Nanobody substitutions against a Chitinophaga thioredoxin domain-containing protein

The binder covers a mostly helical surface, with adjoining loops, on a thioredoxin domain-containing protein from Chitinophaga. All complexes of target and binder described here are computer models, and the binding outcomes are predictions drawn from them.

Target sequence: MRLHTVLLGCGLLLSSVTMAQSVKGQLKGKIEMKQLTSDSAFAWFYTGVNRYDANTNMVNYIKTNKDKIQLVALVNTTDDASKKLLPAFYKVMILASVPEESIHLYGADNSGNTGNAVADGYKVKRVPVILVMRDGKEEGRISGSPKQTVEDDLAQIIMKMNNKKD

Starting nanobody (VHH): QVQLAESGGGLVQPGGSLRLSCSASGGFFFAFTMGWYRQAPGKQRELVASIGSLLDPSTNYADSVKGRFTISRDNVEKRVYLEMNNLKPEDTAVYYCNAKFGRTDYWGQGTQVTVSS

Structure prediction before any mutation:
Amino acid sequence: MRLHTVLLGCGLLLSSVTMAQSVKGQLKGKIEMKQLTSDSAFAWFYTGVNRYDANTNMVNYIKTNKDKIQLVALVNTTDDASKKLLPAFYKVMILASVPEESIHLYGADNSGNTGNAVADGYKVKRVPVILVMRDGKEEGRISGSPKQTVEDDLAQIIMKMNNKKD
Amino acid sequence: QVQLAESGGGLVQPGGSLRLSCSASGGFFFAFTMGWYRQAPGKQRELVASIGSLLDPSTNYADSVKGRFTISRDNVEKRVYLEMNNLKPEDTAVYYCNAKFGRTDYWGQGTQVTVSS
Repeated sequence: MRLHTVLLGCGLLLSSVTMAQSVKGQLKGKIEMKQLTSDSAFAWFYTGVNRYDANTNMVNYIKTNKDKIQLVALVNTTDDASKKLLPAFYKVMILASVPEESIHLYGADNSGNTGNAVADGYKVKRVPVILVMRDGKEEGRISGSPKQTVEDDLAQIIMKMNNKKD
Repeated sequence: QVQLAESGGGLVQPGGSLRLSCSASGGFFFAFTMGWYRQAPGKQRELVASIGSLLDPSTNYADSVKGRFTISRDNVEKRVYLEMNNLKPEDTAVYYCNAKFGRTDYWGQGTQVTVSS
């Protein structure tokens, strides 16, 4: 099929937009942290980070293993489940000293479409989701809400990852 | 992980002013409590001023600098500042930028402030 649809995208290179675009508080595309921390529309994020009380033992396990993994998060910034999961996730990441560059955050609609080619390649059907990745391979995920806590679920994924044969 | 770089120190006359700046890279700057500490020769390092994270941005000052010094932060540019006014010879010290989260501290290399005629 040779539609010239993507040739119109060449004109869009003149506007080089690399950050998520906001419509009525919904961010779509790659989210940069400053978008969540510099706009009061996203106060739920940093308020939630401050309030979340993470289990220290699980956080320490994640910290010990942080260099083995990458984290991919797809969220709808207007969705209540996302507003609950994302701050808890970031509290755990901060406490575990996970490098910011190891965390890839994307805004999506409820069907998981981000408008970002990398993120849409994960073919996530529902948000929120957190994917635990090692060397480009998904080791596990948290979908919607954790089975226990974010840190418990992440620690279990990493434990299973570490127990696999290579 | 977090790297801190101070600037703005120097020699100034009593009653003068200086503005110290600290640039931060790495980490989640919005979540850190930032501070300025100082150490004069033969003395212990002491807190000068601190400013809480984005959600708890309260300030705290040593009694000896209240009303003369002002701490502030720029979470977008990842910088913290110390405005020092009405400087006195007893303010002479190496000033250090600090970032704190939980039990972890990060320190800059320090910048010398000398208040002398």

Residues are numbered sequentially along each chain, not by an antibody scheme. Substitutions are always in the binder, whose binding loops are CDR1, CDR2 and CDR3. Each trial is compared with the current lead, initially the starting design, which has no reliable placement on the target.

Trial 1 makes F30R in CDR1 and is predicted to be harmful. An aromatic ring gives way to a positive charge, but neither design is placed well enough for contacts to explain the result.

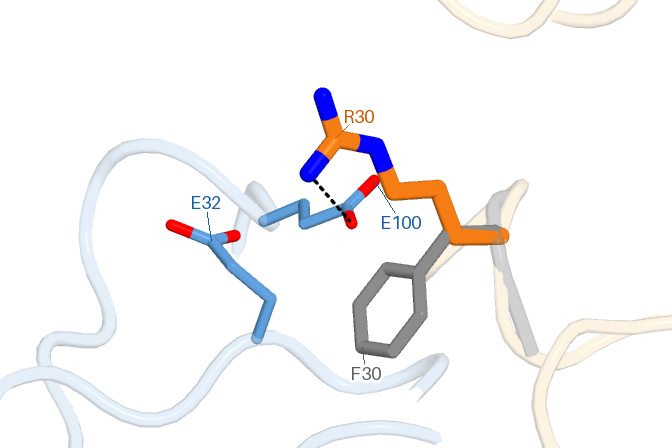
F30R near target Glu32 and Glu100, with the old binder overlaid on the new pose, the old side chain gray, the new one orange and target residues blue. Each close-up shows one of several predicted models, with close polar atoms joined by dashes; the description keeps to bonds found in a majority of the models.

Trial 2 combines F30R with S53A and L55K in CDR2, and predicted affinity decreases. The binding position is again uncertain, leaving no structural explanation, and the starting design remains the current lead.

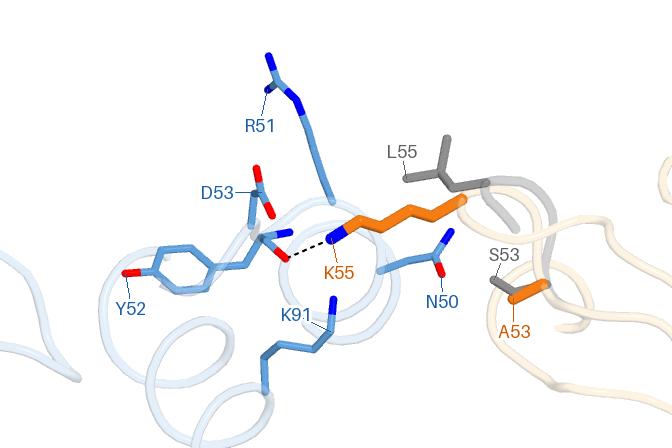
L55K and S53A near target Asn50, Tyr52 and Asp53, with the old binder overlaid on the new pose.

Trial 3 introduces P57R in CDR2 with G102D and T104L in CDR3, and the modelled interface improves greatly. The binder now adopts a defined position. Its Asp102 forms a salt bridge with target Lys91 and lies against Leu95, while its Leu104 rests on target Ile94 and Leu95. Binder Arg57 makes no consistent contact. Charge pairing beside a nonpolar contact plausibly anchors CDR3 to this helix, although no substitution is tested alone. All three are carried forward.

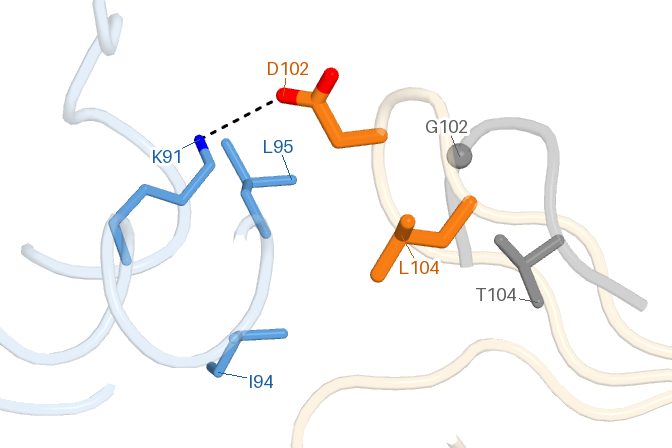
G102D and T104L beside target Lys91, Ile94 and Leu95.

In trial 4, F30R, F32Y and L104D are predicted to be strongly deleterious. Binder Phe30 leaves a largely hydrophobic patch of target Met33, Thr37, Phe45 and Tyr46, and the arginine pairs with target Glu100 instead. Binder Tyr32 and Asp104 only graze target Ile94, against which both predecessors sit closely. New contacts, including a salt bridge from binder Arg103 to target Asp53, apparently cannot offset the lost nonpolar packing.

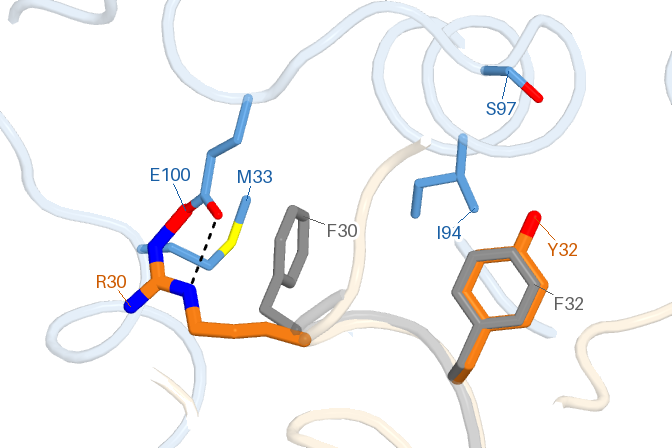
F30R and F32Y near target Met33, Ile94 and Glu100, with the old binder overlaid on the new pose.

With F28L, F32L and L104A in trial 5, predicted affinity decreases sharply. In the current lead, Phe28 nestles among target Tyr90, Met93, Ile94, Glu100 and Ile103, and binder Phe32 and Leu104 also meet Ile94. The variant cannot be placed reliably. All three replacements are nonpolar but smaller, suggesting that size and shape matter as well as hydrophobicity.

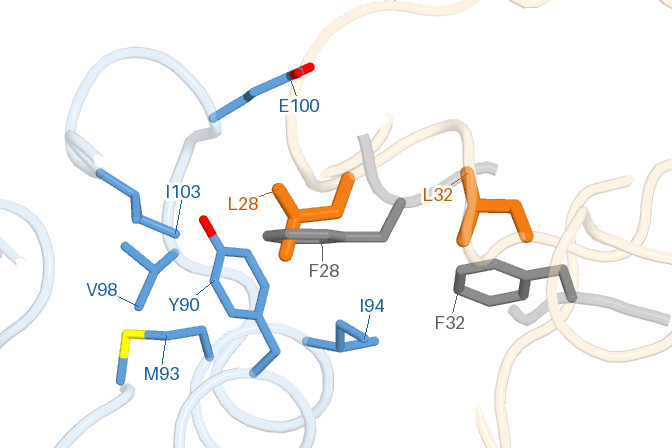
F28L and F32L near target Tyr90, Met93, Ile94 and Ile103.

Trial 6 tests F28I, D102W and R103Y, and the modelled interface deteriorates severely. No dependable pose remains. Besides the Phe28 ring, the binder gives up the charge that pairs with target Lys91 and the arginine that hydrogen-bonds to target Thr56 and the Ala54 backbone. Any of these losses could contribute.

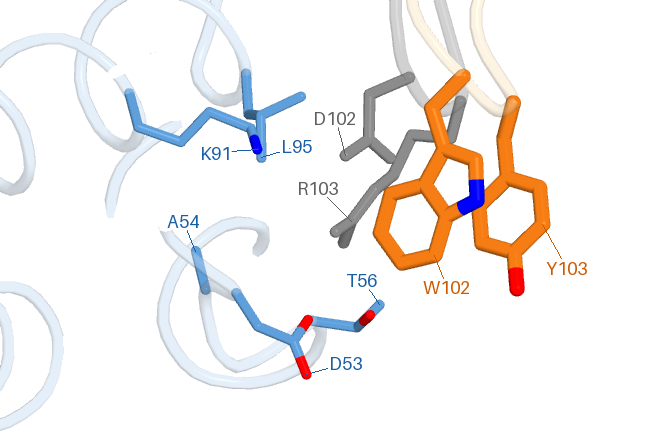
D102W and R103Y near target Ala54, Thr56 and Lys91, with the variant overlaid on the earlier pose.

F28T, L54T and L55I, in trial 7, are predicted to be very harmful. Binder Thr28 reaches only target Ile94 and Glu100. In CDR2, Thr54 keeps target Thr37 but loses Tyr46, while binder residue 55 moves from target Asn50 to Thr37 and Tyr46. Threonine probably fills too little of the space left by Phe28, though the CDR2 changes may share responsibility.

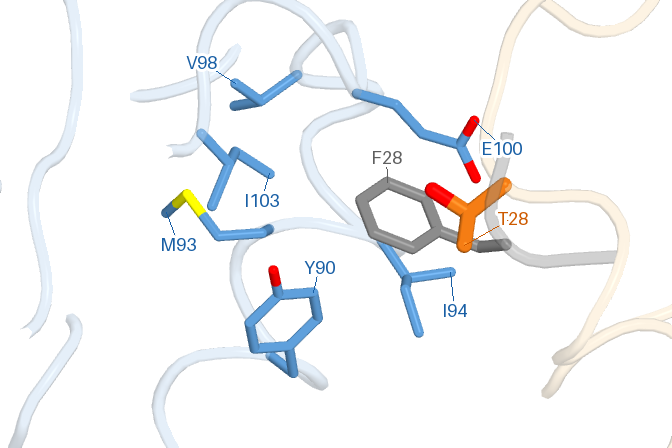
F28T near target Tyr90, Ile94, Glu100 and Ile103.

Trial 8 makes F30V, F101T and L104Y, and predicted affinity decreases steeply. In the current lead, Phe101 spans target Val49, Lys91, Ile94 and Leu95. Shrinking both phenylalanines while enlarging binder residue 104 may disrupt the hydrophobic fit, but the variant's position is too uncertain to show how.

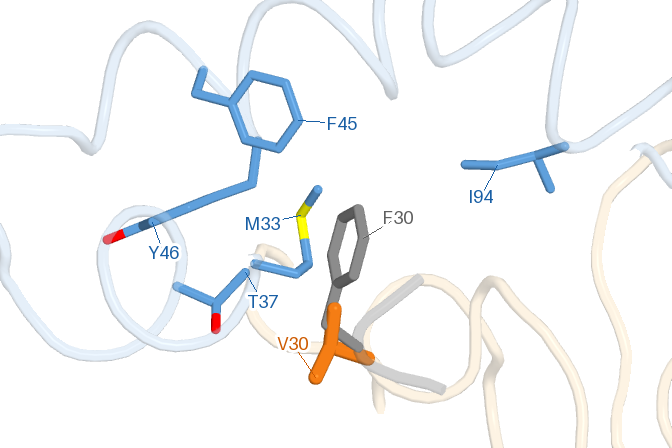
F30V near target Met33, Phe45 and Tyr46, with the variant overlaid on the earlier pose.

Trial 9 tests L104R alone, which is predicted to be highly deleterious. Where leucine covers target Ile94 and Leu95, arginine merely brushes Leu95. The neighbouring binder Arg103 loses its hydrogen bonds, and binder Phe28 loses its backbone bond to target Glu100. This stretch of helix appears to prefer a nonpolar partner, consistent with the poor contact made by Asp104 in trial 4.

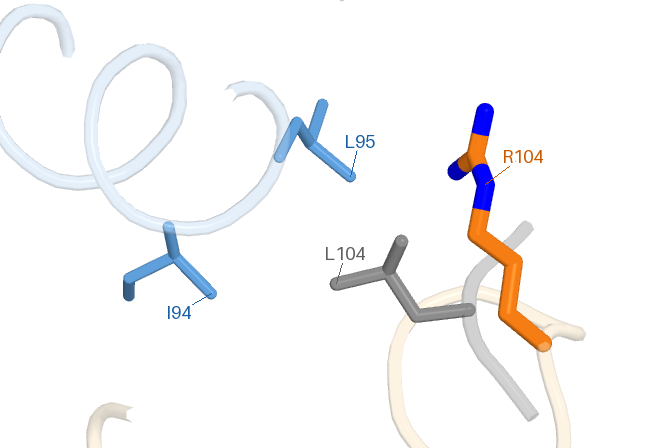
L104R beside target Ile94 and Leu95.

In trial 10, with F28K, F30P and F32Y, the modelled interface deteriorates markedly. The binder has no settled position. Lysine puts a charge in place of one well-packed ring, and proline removes another while constraining the CDR1 backbone. Either could be responsible, and the effect of F32Y cannot be separated.

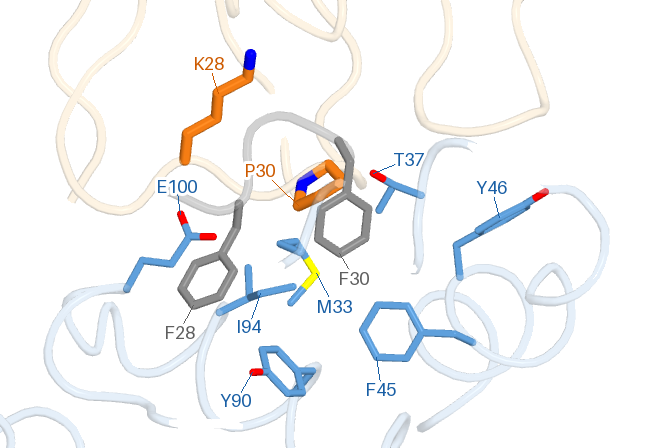
F28K and F30P near target Phe45, Tyr46, Tyr90 and Ile94, with the variant overlaid on the earlier pose.

Trial 11 combines A31V, L54S and L55F and is predicted to be roughly neutral. Binder Ser54 lets go of target Thr37 and Tyr46, but binder Phe55 takes up both. The binder's Val31 also sits closer to target Ile94, and its Ser53 hydrogen-bonds to target Tyr46. Gains and losses seem to cancel, and the substitutions are not kept.

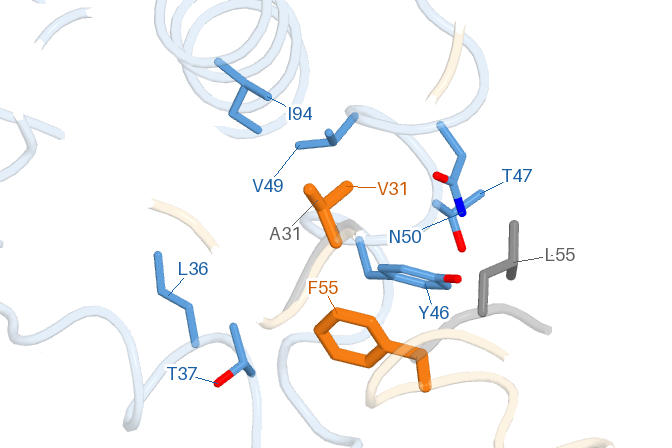
L55F and A31V near target Thr37, Tyr46 and Ile94.

Trial 12 makes F101Y, and predicted affinity decreases. The added hydroxyl hydrogen-bonds to target Asn50, but the ring loses target Val49. Bonds from binder Phe28 to target Glu100 and from binder Arg103 to target Ala54 also disappear. Accommodating the hydroxyl probably costs more than its bond returns.

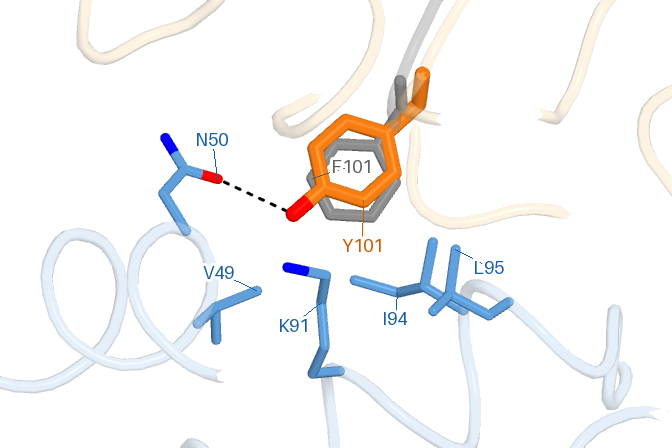
F101Y among target Val49, Asn50, Lys91, Ile94 and Leu95.

Trial 13 introduces G27K, F32Y and L55Q, which together are predicted to be beneficial. Binder Lys27 lies along target Met33 and Glu100, whereas glycine only skims Glu100, and it takes over the backbone hydrogen bond to Glu100 from binder Phe28. Binder Gln55 trades target Asn50 for Tyr46 and Thr47, and binder Ala31 gains a backbone bond to Asn50. Binder Phe30 extends to target Val49, while Tyr32 loosens its contact with target Ile94. The contacts point toward positions 27 and 55 without isolating either. All three substitutions enter the current lead.

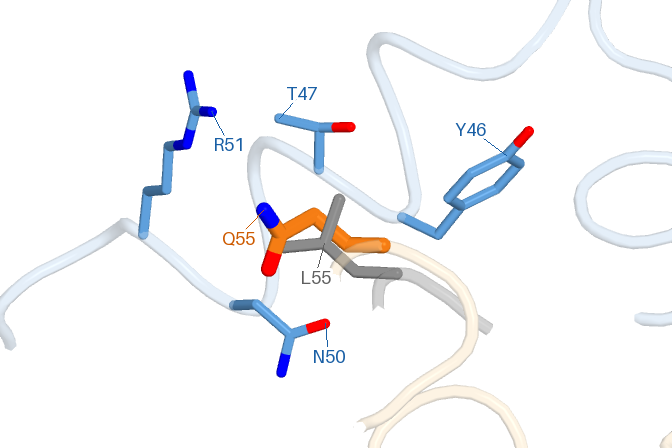
L55Q near target Tyr46, Thr47 and Asn50.

Trial 14 applies F30R alone to this design, and the modelled interface deteriorates greatly. Arginine abandons the whole patch around target Phe45 and Tyr46 and meets only Lys34. The binder shifts, and its Lys27 loses target Met33 and the bond to Glu100. The Phe30 ring therefore seems to be an anchor that a flexible, charged chain cannot replace.

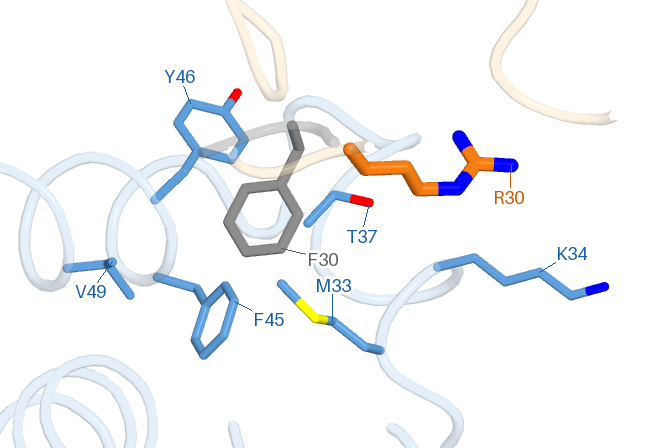
F30R near target Met33, Lys34, Phe45 and Tyr46.

With Q55S in trial 15, predicted affinity increases. Serine keeps the contacts with target Tyr46 and Thr47 and adds a hydrogen bond to Asn50. Its short side chain probably presents a polar group at a more suitable distance than glutamine does. The substitution is carried forward.

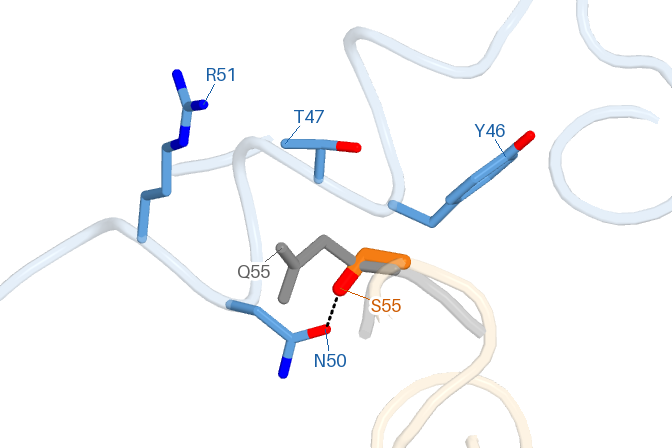
Q55S beside target Tyr46, Thr47 and Asn50.

Trial 16 makes K27G, F30I and S55F and is predicted to be very harmful. Glycine forfeits the packing and backbone bond of binder Lys27, along with its salt bridge to target Glu32. Binder Ile30 retains only target Met33 from the old patch, into which binder Phe55 moves as the pose shifts. Binder residues 31, 53 and 55 all lose their hydrogen bonds to target Asn50. Filling the patch from another loop appears not to compensate.

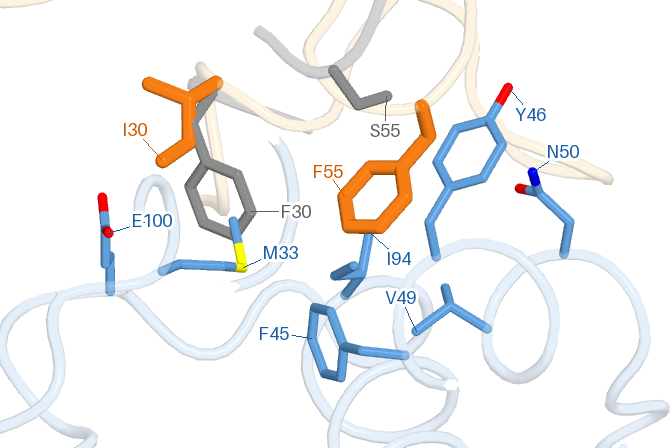
S55F and F30I near target Met33, Phe45, Tyr46 and Asn50, with the old binder overlaid on the new pose.

The best design overall comes from trial 15 and carries G27K, F32Y, L55S, P57R, G102D and T104L. Its interface is modelled with confidence, and its predicted binding is far better than that of the starting design.

Final sequence: QVQLAESGGGLVQPGGSLRLSCSASGKFFFAYTMGWYRQAPGKQRELVASIGSLSDRSTNYADSVKGRFTISRDNVEKRVYLEMNNLKPEDTAVYYCNAKFDRLDYWGQGTQVTVSS

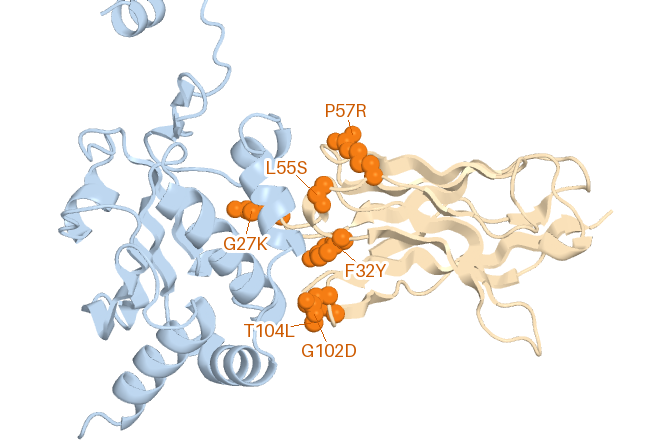
The final complex, with the target pale blue, the binder pale orange and side chains that differ from the start shown as orange spheres.

For this target, the predictions favor a hydrophobic core with polar contacts around it. Binder Phe28 sits by target Tyr90 and Ile94, binder Phe30 on target Met33, Phe45 and Tyr46, and binder Phe101 and Leu104 on target Ile94 and Leu95. Around them, the favored binder has Lys27 for target Glu32 and Glu100, a small hydroxyl side chain at 55 for target Asn50, Asp102 for target Lys91, and Arg103 for target Ala54 and Thr56. Single substitutions support the choices at 30, 55, 101 and 104, while the others rest on contacts and combined changes. The predictions argue against charge at 30 or 104, a hydroxyl on the ring at 101, and smaller replacements for the core phenylalanines, even where a new polar bond forms in exchange.